The target is an aminoglycoside phosphotransferase from Hyphomicrobiales, possibly a single domain of it: MSAVIQNDHDLIDAIDSLMRRMHDLGLPTRSMQGFYDVGEWLLCFEGAWMMAKDDPAHPLRREPSYQAIERYFADELA

The starting binder is a nanobody, numbered sequentially along its chain: EVQLVESGGRLVRTGGSLRLSCAASGFTSNTKGMGWFRQAPGKEREVVAAIYTRSGRTTHASFVKGRFTISRDNAKNTVYLQMNSLKPEDTAVYYCAATNTFALLDPEEYNYWGQGTQVTVSS

Folding the sequences together gives this model.
Amino acid sequence: MSAVIQNDHDLIDAIDSLMRRMHDLGLPTRSMQGFYDVGEWLLCFEGAWMMAKDDPAHPLRREPSYQAIERYFADELA
Amino acid sequence: EVQLVESGGRLVRTGGSLRLSCAASGFTSNTKGMGWFRQAPGKEREVVAAIYTRSGRTTHASFVKGRFTISRDNAKNTVYLQMNSLKPEDTAVYYCAATNTFALLDPEEYNYWGQGTQVTVSS
Repeated sequence: MSAVIQNDHDLIDAIDSLMRRMHDLGLPTRSMQGFYDVGEWLLCFEGAWMMAKDDPAHPLRREPSYQAIERYFADELA
Repeated sequence: EVQLVESGGRLVRTGGSLRLSCAASGFTSNTKGMGWFRQAPGKEREVVAAIYTRSGRTTHASFVKGRFTISRDNAKNTVYLQMNSLKPEDTAVYYCAATNTFALLDPEEYNYWGQGTQVTVSS
């Protein structure tokens, strides 16, 4: 699931995988779901990014879907 | 000051194609996105497609179903909307707009708007 994101379908698949993994880890996704439902993919991802960006040991940072989305939006997140 | 000037709107027949242009100037580091919107008479303004100014990554409304594509030139001064397989329901005034937020799909988050260009699709 760490494939390079090349289009909207790849991005949505990566976000789906990330949110499923967050559920498995017991992390909240409620604020992300609102943005997901309206198709604001960057704002959706920012919910996870804000949890993990300043914690090098955060489990999300090891997740392939998190890494792929962060790379995809690297210019916006800088 | 951000300035946006649309061009290219005209009368076309059903099934036809049209390319809209938006000449843009005055962007700052705070300019995060640009979008194409449309408004038909009696309807609310709705997003058609949008682009992040830094990365150039794009998104499109589902109703376009691959018929419309947003793009920009290499100099990043002009944003385009390529419109194919046009239908009468695409008849609207098309607006170019810019936002200082990453909420690319929300017209209320856009602060800079062009004057609009009329697209009319005949049956």

All that is said here about structures and binding comes from computational prediction, not measurement.

Is the binder predicted to attach better after the replacement R54Y? No, it attaches less well, so the starting design remains the reference, the best design so far. In CDR2, the binder's Arg54 lies against the target's Asp75 and hydrogen-bonds to its backbone. The tyrosine variant has no reliable pose, but losing a positive charge beside an acid is a plausible cost.

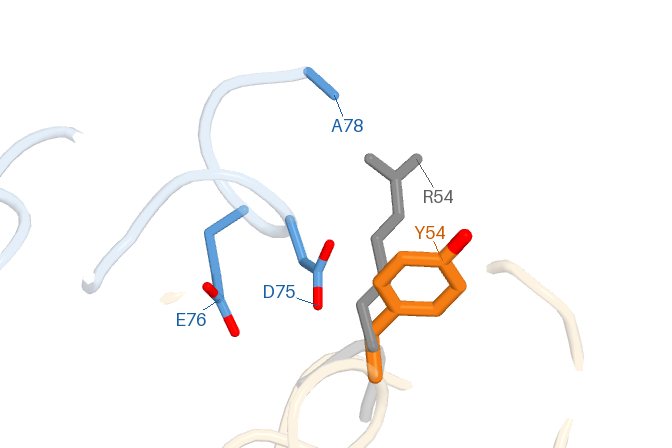
R54Y, with the old side chain in gray, the new one in orange and target residues Asp75, Glu76 and Ala78 in blue. Only one of the repeated predictions is pictured each time, with dashes for its possible hydrogen bonds; the text counts only contacts that most of the models share.

How does predicted binding shift, if at all, with F102K? It shifts upward, and this variant becomes the reference. Phe102, in CDR3, rests against the target's Leu42 and Glu76. Lysine gives up Glu76 but keeps Leu42 and forms a salt bridge with the target's Glu46. The site seems to suit a hydrocarbon stem with a positive tip.

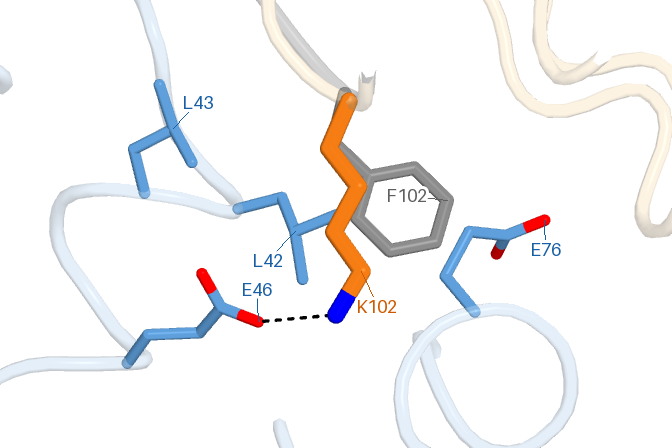
F102K with target residues Leu42, Leu43, Glu46 and Glu76.

How is the computed favorability of binding affected by S55F? It goes down sharply. Ser55, in CDR2, hydrogen-bonds to the target's Glu76 through both backbone and side chain. Phenylalanine lacks the hydroxyl and may be too bulky, which could explain why the variant cannot be placed with confidence.

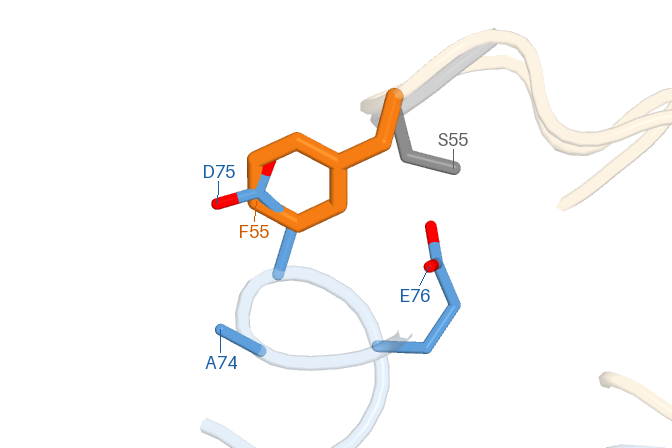
S55F laid onto the earlier pose, near target residues Ala74, Asp75 and Glu76.

What consequence does S55Q have for binding? Predicted binding becomes much weaker, and no dependable pose emerges. Glutamine can donate hydrogen bonds, so polarity alone is apparently not enough. Serine's bonds to the target's Glu76 may depend on its short reach.

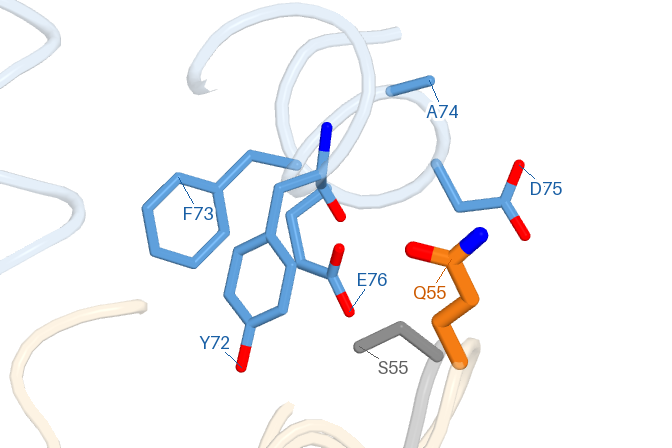
S55Q beside the target stretch from Tyr72 to Glu76.

Is the binder expected to attach better after Y52R? No, it attaches far less well. In the reference, Tyr52 of CDR2 leans on the target's Leu42 and Glu76. Arginine might seem a good partner for glutamate, but the variant's placement is uncertain, suggesting that the ring's packing matters more than added charge.

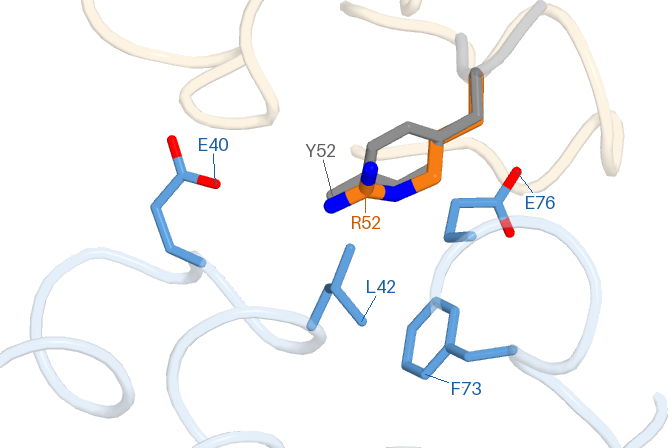
Y52R laid onto the earlier pose, with target residues Glu40, Leu42, Phe73 and Glu76.

Which way, if any, does modelled binding shift with L104D? It shifts steeply downward. Leu104, in CDR3, uses its backbone to hydrogen-bond to Glu40 in a target loop. Aspartate might repel that glutamate or unsettle CDR3, though there is no trustworthy pose in which to check.

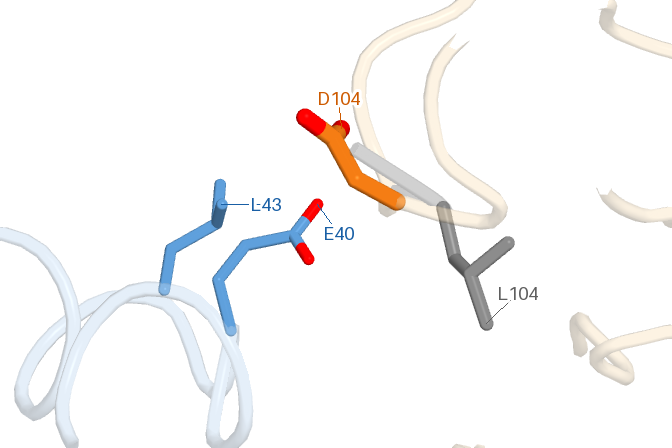
L104D laid onto the earlier pose, near target residues Glu40 and Leu43.

How does R57H affect the predicted favorability of binding? It goes up, and R57H joins F102K in the reference. Arg57, in CDR2, sits against the target's Tyr72 and hydrogen-bonds to its backbone. Histidine keeps both interactions and adds a hydrogen bond to the Tyr72 side chain, while the binder's Tyr52 regains a contact with the target's Phe73 that it had at the start. The compact polar ring probably fits more closely.

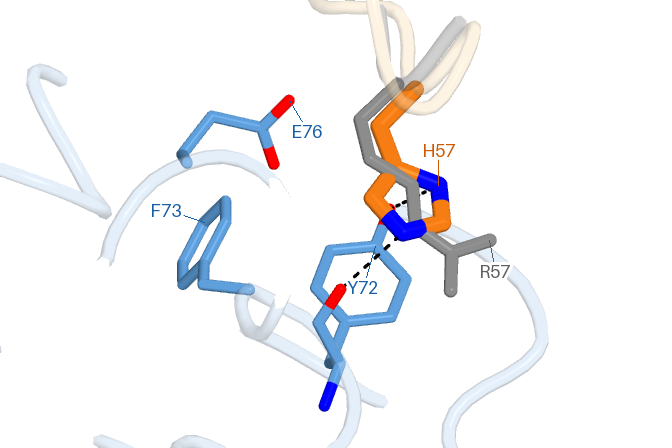
R57H with target residues Tyr72, Phe73 and Glu76.

What does R54K do to binding? Predicted binding is about unchanged, and the reference keeps Arg54. Lysine still lies against the target's Asp75 but loses the hydrogen bond to its backbone, and contact with the target's Phe73 passes from the binder's Tyr52 to His57. A long, positive side chain may matter more here than that particular bond.

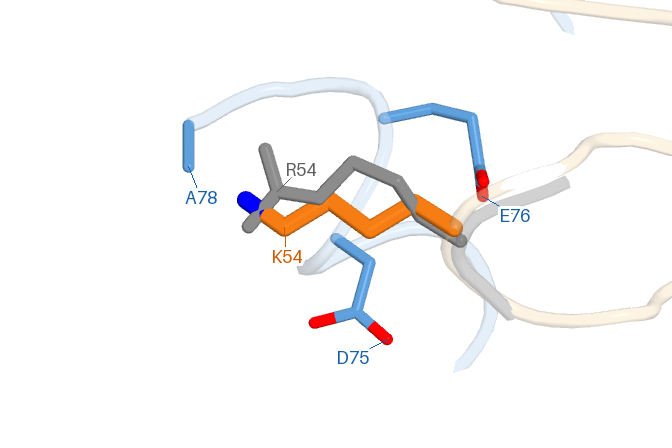
R54K with target residues Asp75, Glu76 and Ala78.

Does the modelled binder attach better after A103L? No, it attaches far less well. Ala103, in CDR3, only grazes the target's Glu40 and Leu43, whereas leucine presses against both. These added contacts do not explain the loss, though the extra bulk may strain the loop.

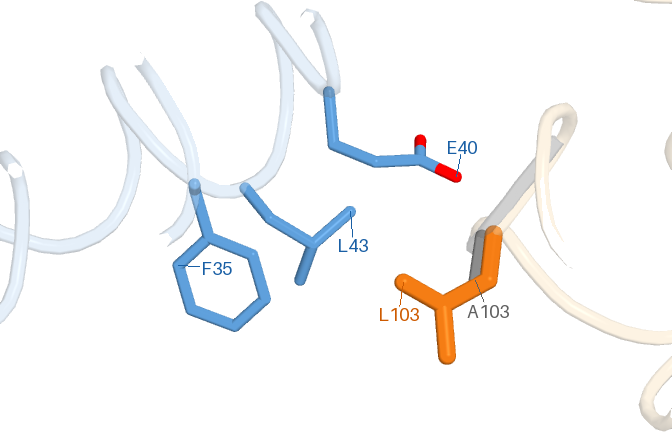
A103L with target residues Phe35, Glu40 and Leu43.

How, if at all, does Y52K shift predicted binding? It shifts far downward. The binder's Tyr52 now touches the target's Leu42, Phe73 and Glu76, while the lysine variant finds no convincing pose. As with arginine, a flexible charged chain seems a poor substitute for a broad ring.

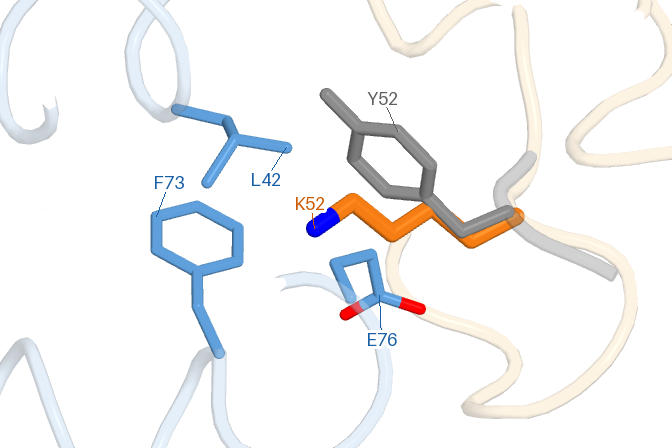
Y52K laid onto the earlier pose, with target residues Leu42, Phe73 and Glu76.

What happens to the computed favorability of binding with R54N? It goes down. Where the binder's arginine packs against and hydrogen-bonds to the target's Asp75, asparagine only brushes Asp75 and Glu76. It probably lacks both the reach and the charge that arginine and lysine share.

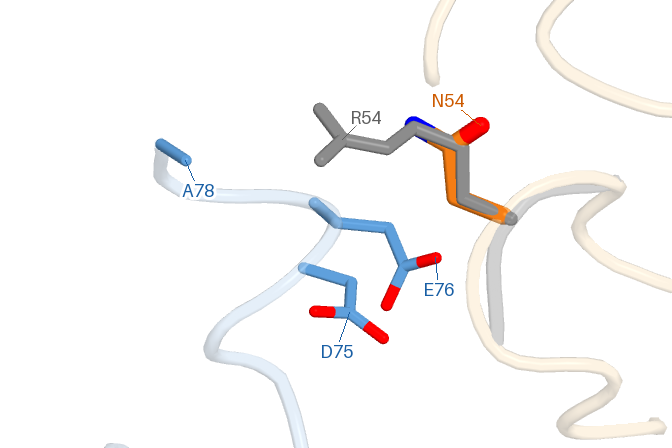
R54N with target residues Asp75, Glu76 and Ala78.

What consequence does Y52R have now that the reference carries His57? Predicted binding again becomes much weaker. Tyrosine's contacts with the target's Leu42, Phe73 and Glu76 give way to an unresolved pose, so the nearby histidine does not rescue this replacement.

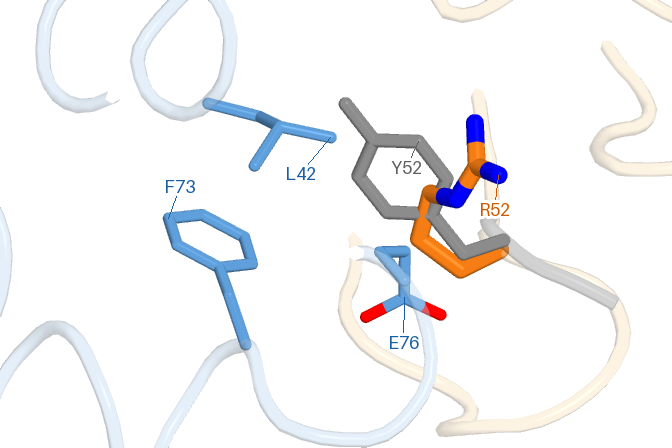
Y52R laid onto the earlier pose, with target residues Leu42, Phe73 and Glu76.

Is attachment predicted to be better after Y52H? No, it is far worse, and the binder cannot be reliably positioned. Histidine is aromatic but smaller and more polar than tyrosine, so it may cover the target's hydrophobic Leu42 and Phe73 poorly.

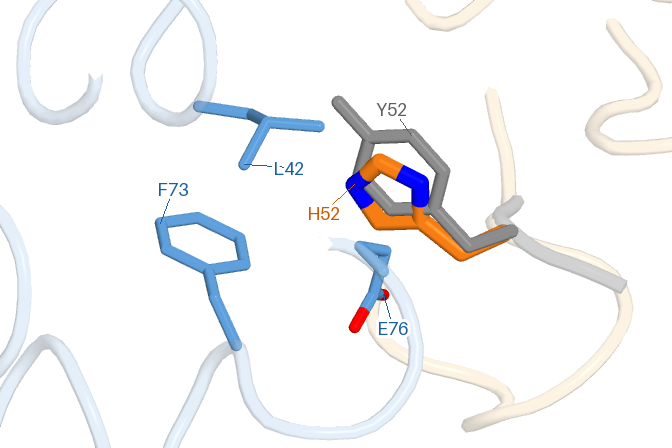
Y52H with target residues Leu42, Phe73 and Glu76.

Does expected binding shift with S55K? It shifts strongly downward, leaving the pose in doubt. Although lysine's charge complements the target's Glu76, it apparently cannot stand in for serine's close hydrogen bonds. Like the phenylalanine and glutamine trials, this suggests limited room.

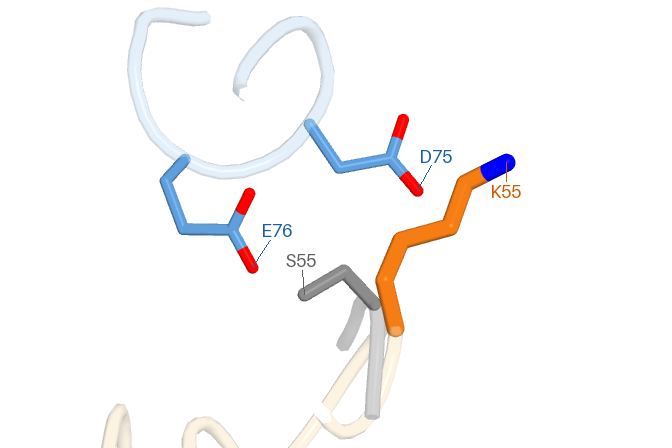
S55K with target residues Asp75 and Glu76.

How is the modelled favorability of binding affected by R54H? It goes down. Histidine loses arginine's hydrogen bond to the target's Asp75 backbone and hardly reaches Asp75 or Glu76. Being shorter and mostly neutral, it may share asparagine's limitations.

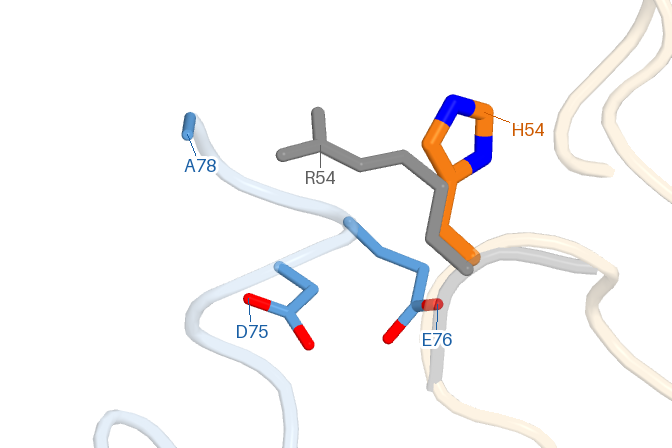
R54H with target residues Asp75, Glu76 and Ala78.

What effect does H57Y have on binding? Predicted binding becomes much weaker. The binder's His57 hydrogen-bonds to both the backbone and side chain of the target's Tyr72, whereas the variant yields no credible pose. Tyrosine is larger and holds its polar group farther out, so it probably cannot reproduce that geometry.

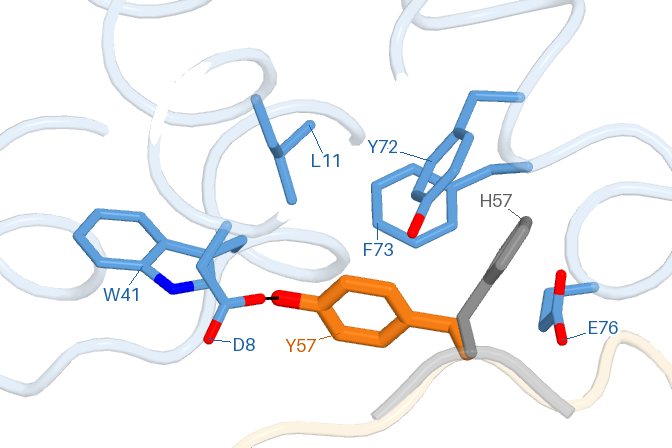
H57Y with target residues including Trp41, Tyr72 and Phe73.

Is the binder predicted to attach better after L105V? Yes, it attaches better, and L105V enters the reference. Leu105, in CDR3, contacts the target's Gly39 and Glu40. Valine lies against Val38 and Glu40 and keeps the backbone hydrogen bond to Glu40. Elsewhere, the binder's Arg54 trades its bond to the Asp75 backbone for a salt bridge with that target residue, while Thr59 of CDR2 and His60 of the framework gain hydrogen bonds to the target's Trp41 and Asp8, respectively. The shorter side chain may let the whole binder settle differently.

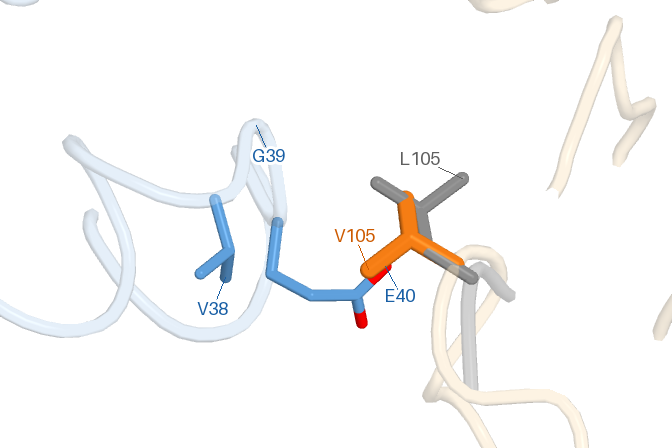
L105V with target residues Val38, Gly39 and Glu40.

How does computed binding shift, if at all, with L104K? It shifts far downward, with no well-defined pose. The binder's Leu104 bonds to the target's Glu40 through its backbone, so that contact does not explain the side-chain preference. Since both charges fare badly, leucine may help hold CDR3 in shape.

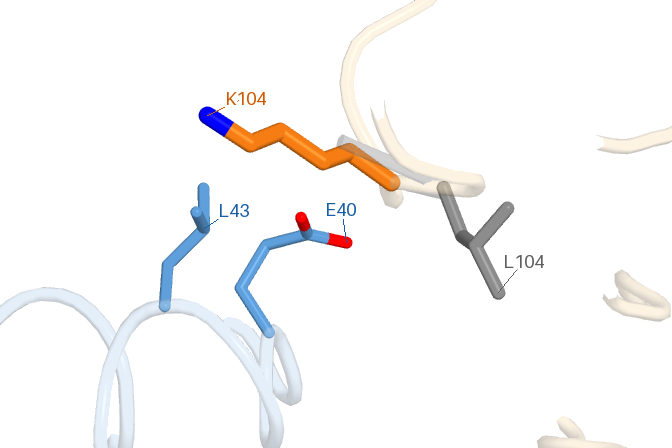
L104K laid onto the earlier pose, near target residues Glu40 and Leu43.

The best design overall, F102K/R57H/L105V, is predicted to bind far better than the start and has a confidently modelled interface: EVQLVESGGRLVRTGGSLRLSCAASGFTSNTKGMGWFRQAPGKEREVVAAIYTRSGHTTHASFVKGRFTISRDNAKNTVYLQMNSLKPEDTAVYYCAATNTKALVDPEEYNYWGQGTQVTVSS

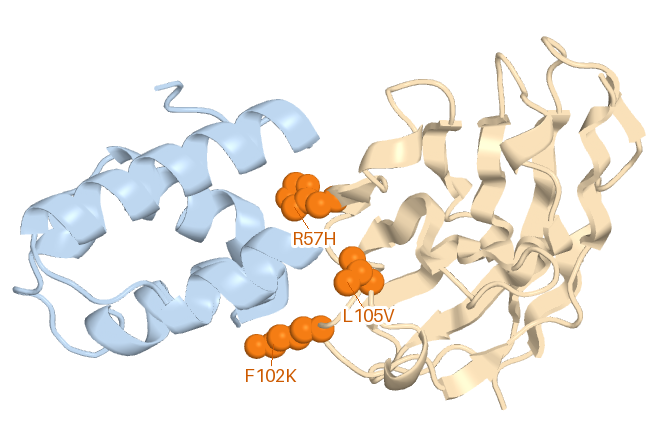
The final complex, with the target in pale blue, the binder in pale orange and the F102K/R57H/L105V side chains as orange spheres.

The predictions favor a binder that meets this acidic surface with long, positive side chains at particular places: Lys102 for the target's Glu46, and arginine or lysine at position 54 for its Asp75. Elsewhere, fit seems to count for more. The binder's broad Tyr52 covers the target's Leu42 and Phe73, its small Ser55 hydrogen-bonds to Glu76, and its compact His57 engages Tyr72, with further bonds from its Thr59 and His60. At the target's Glu40 loop, the predictions favor backbone hydrogen bonds from the binder's nonpolar Leu104 and Val105. They disfavor charge at binder positions 52 and 104, a smaller ring at 52, larger residues at 55 and 103, tyrosine at 57 and neutral replacements at 54.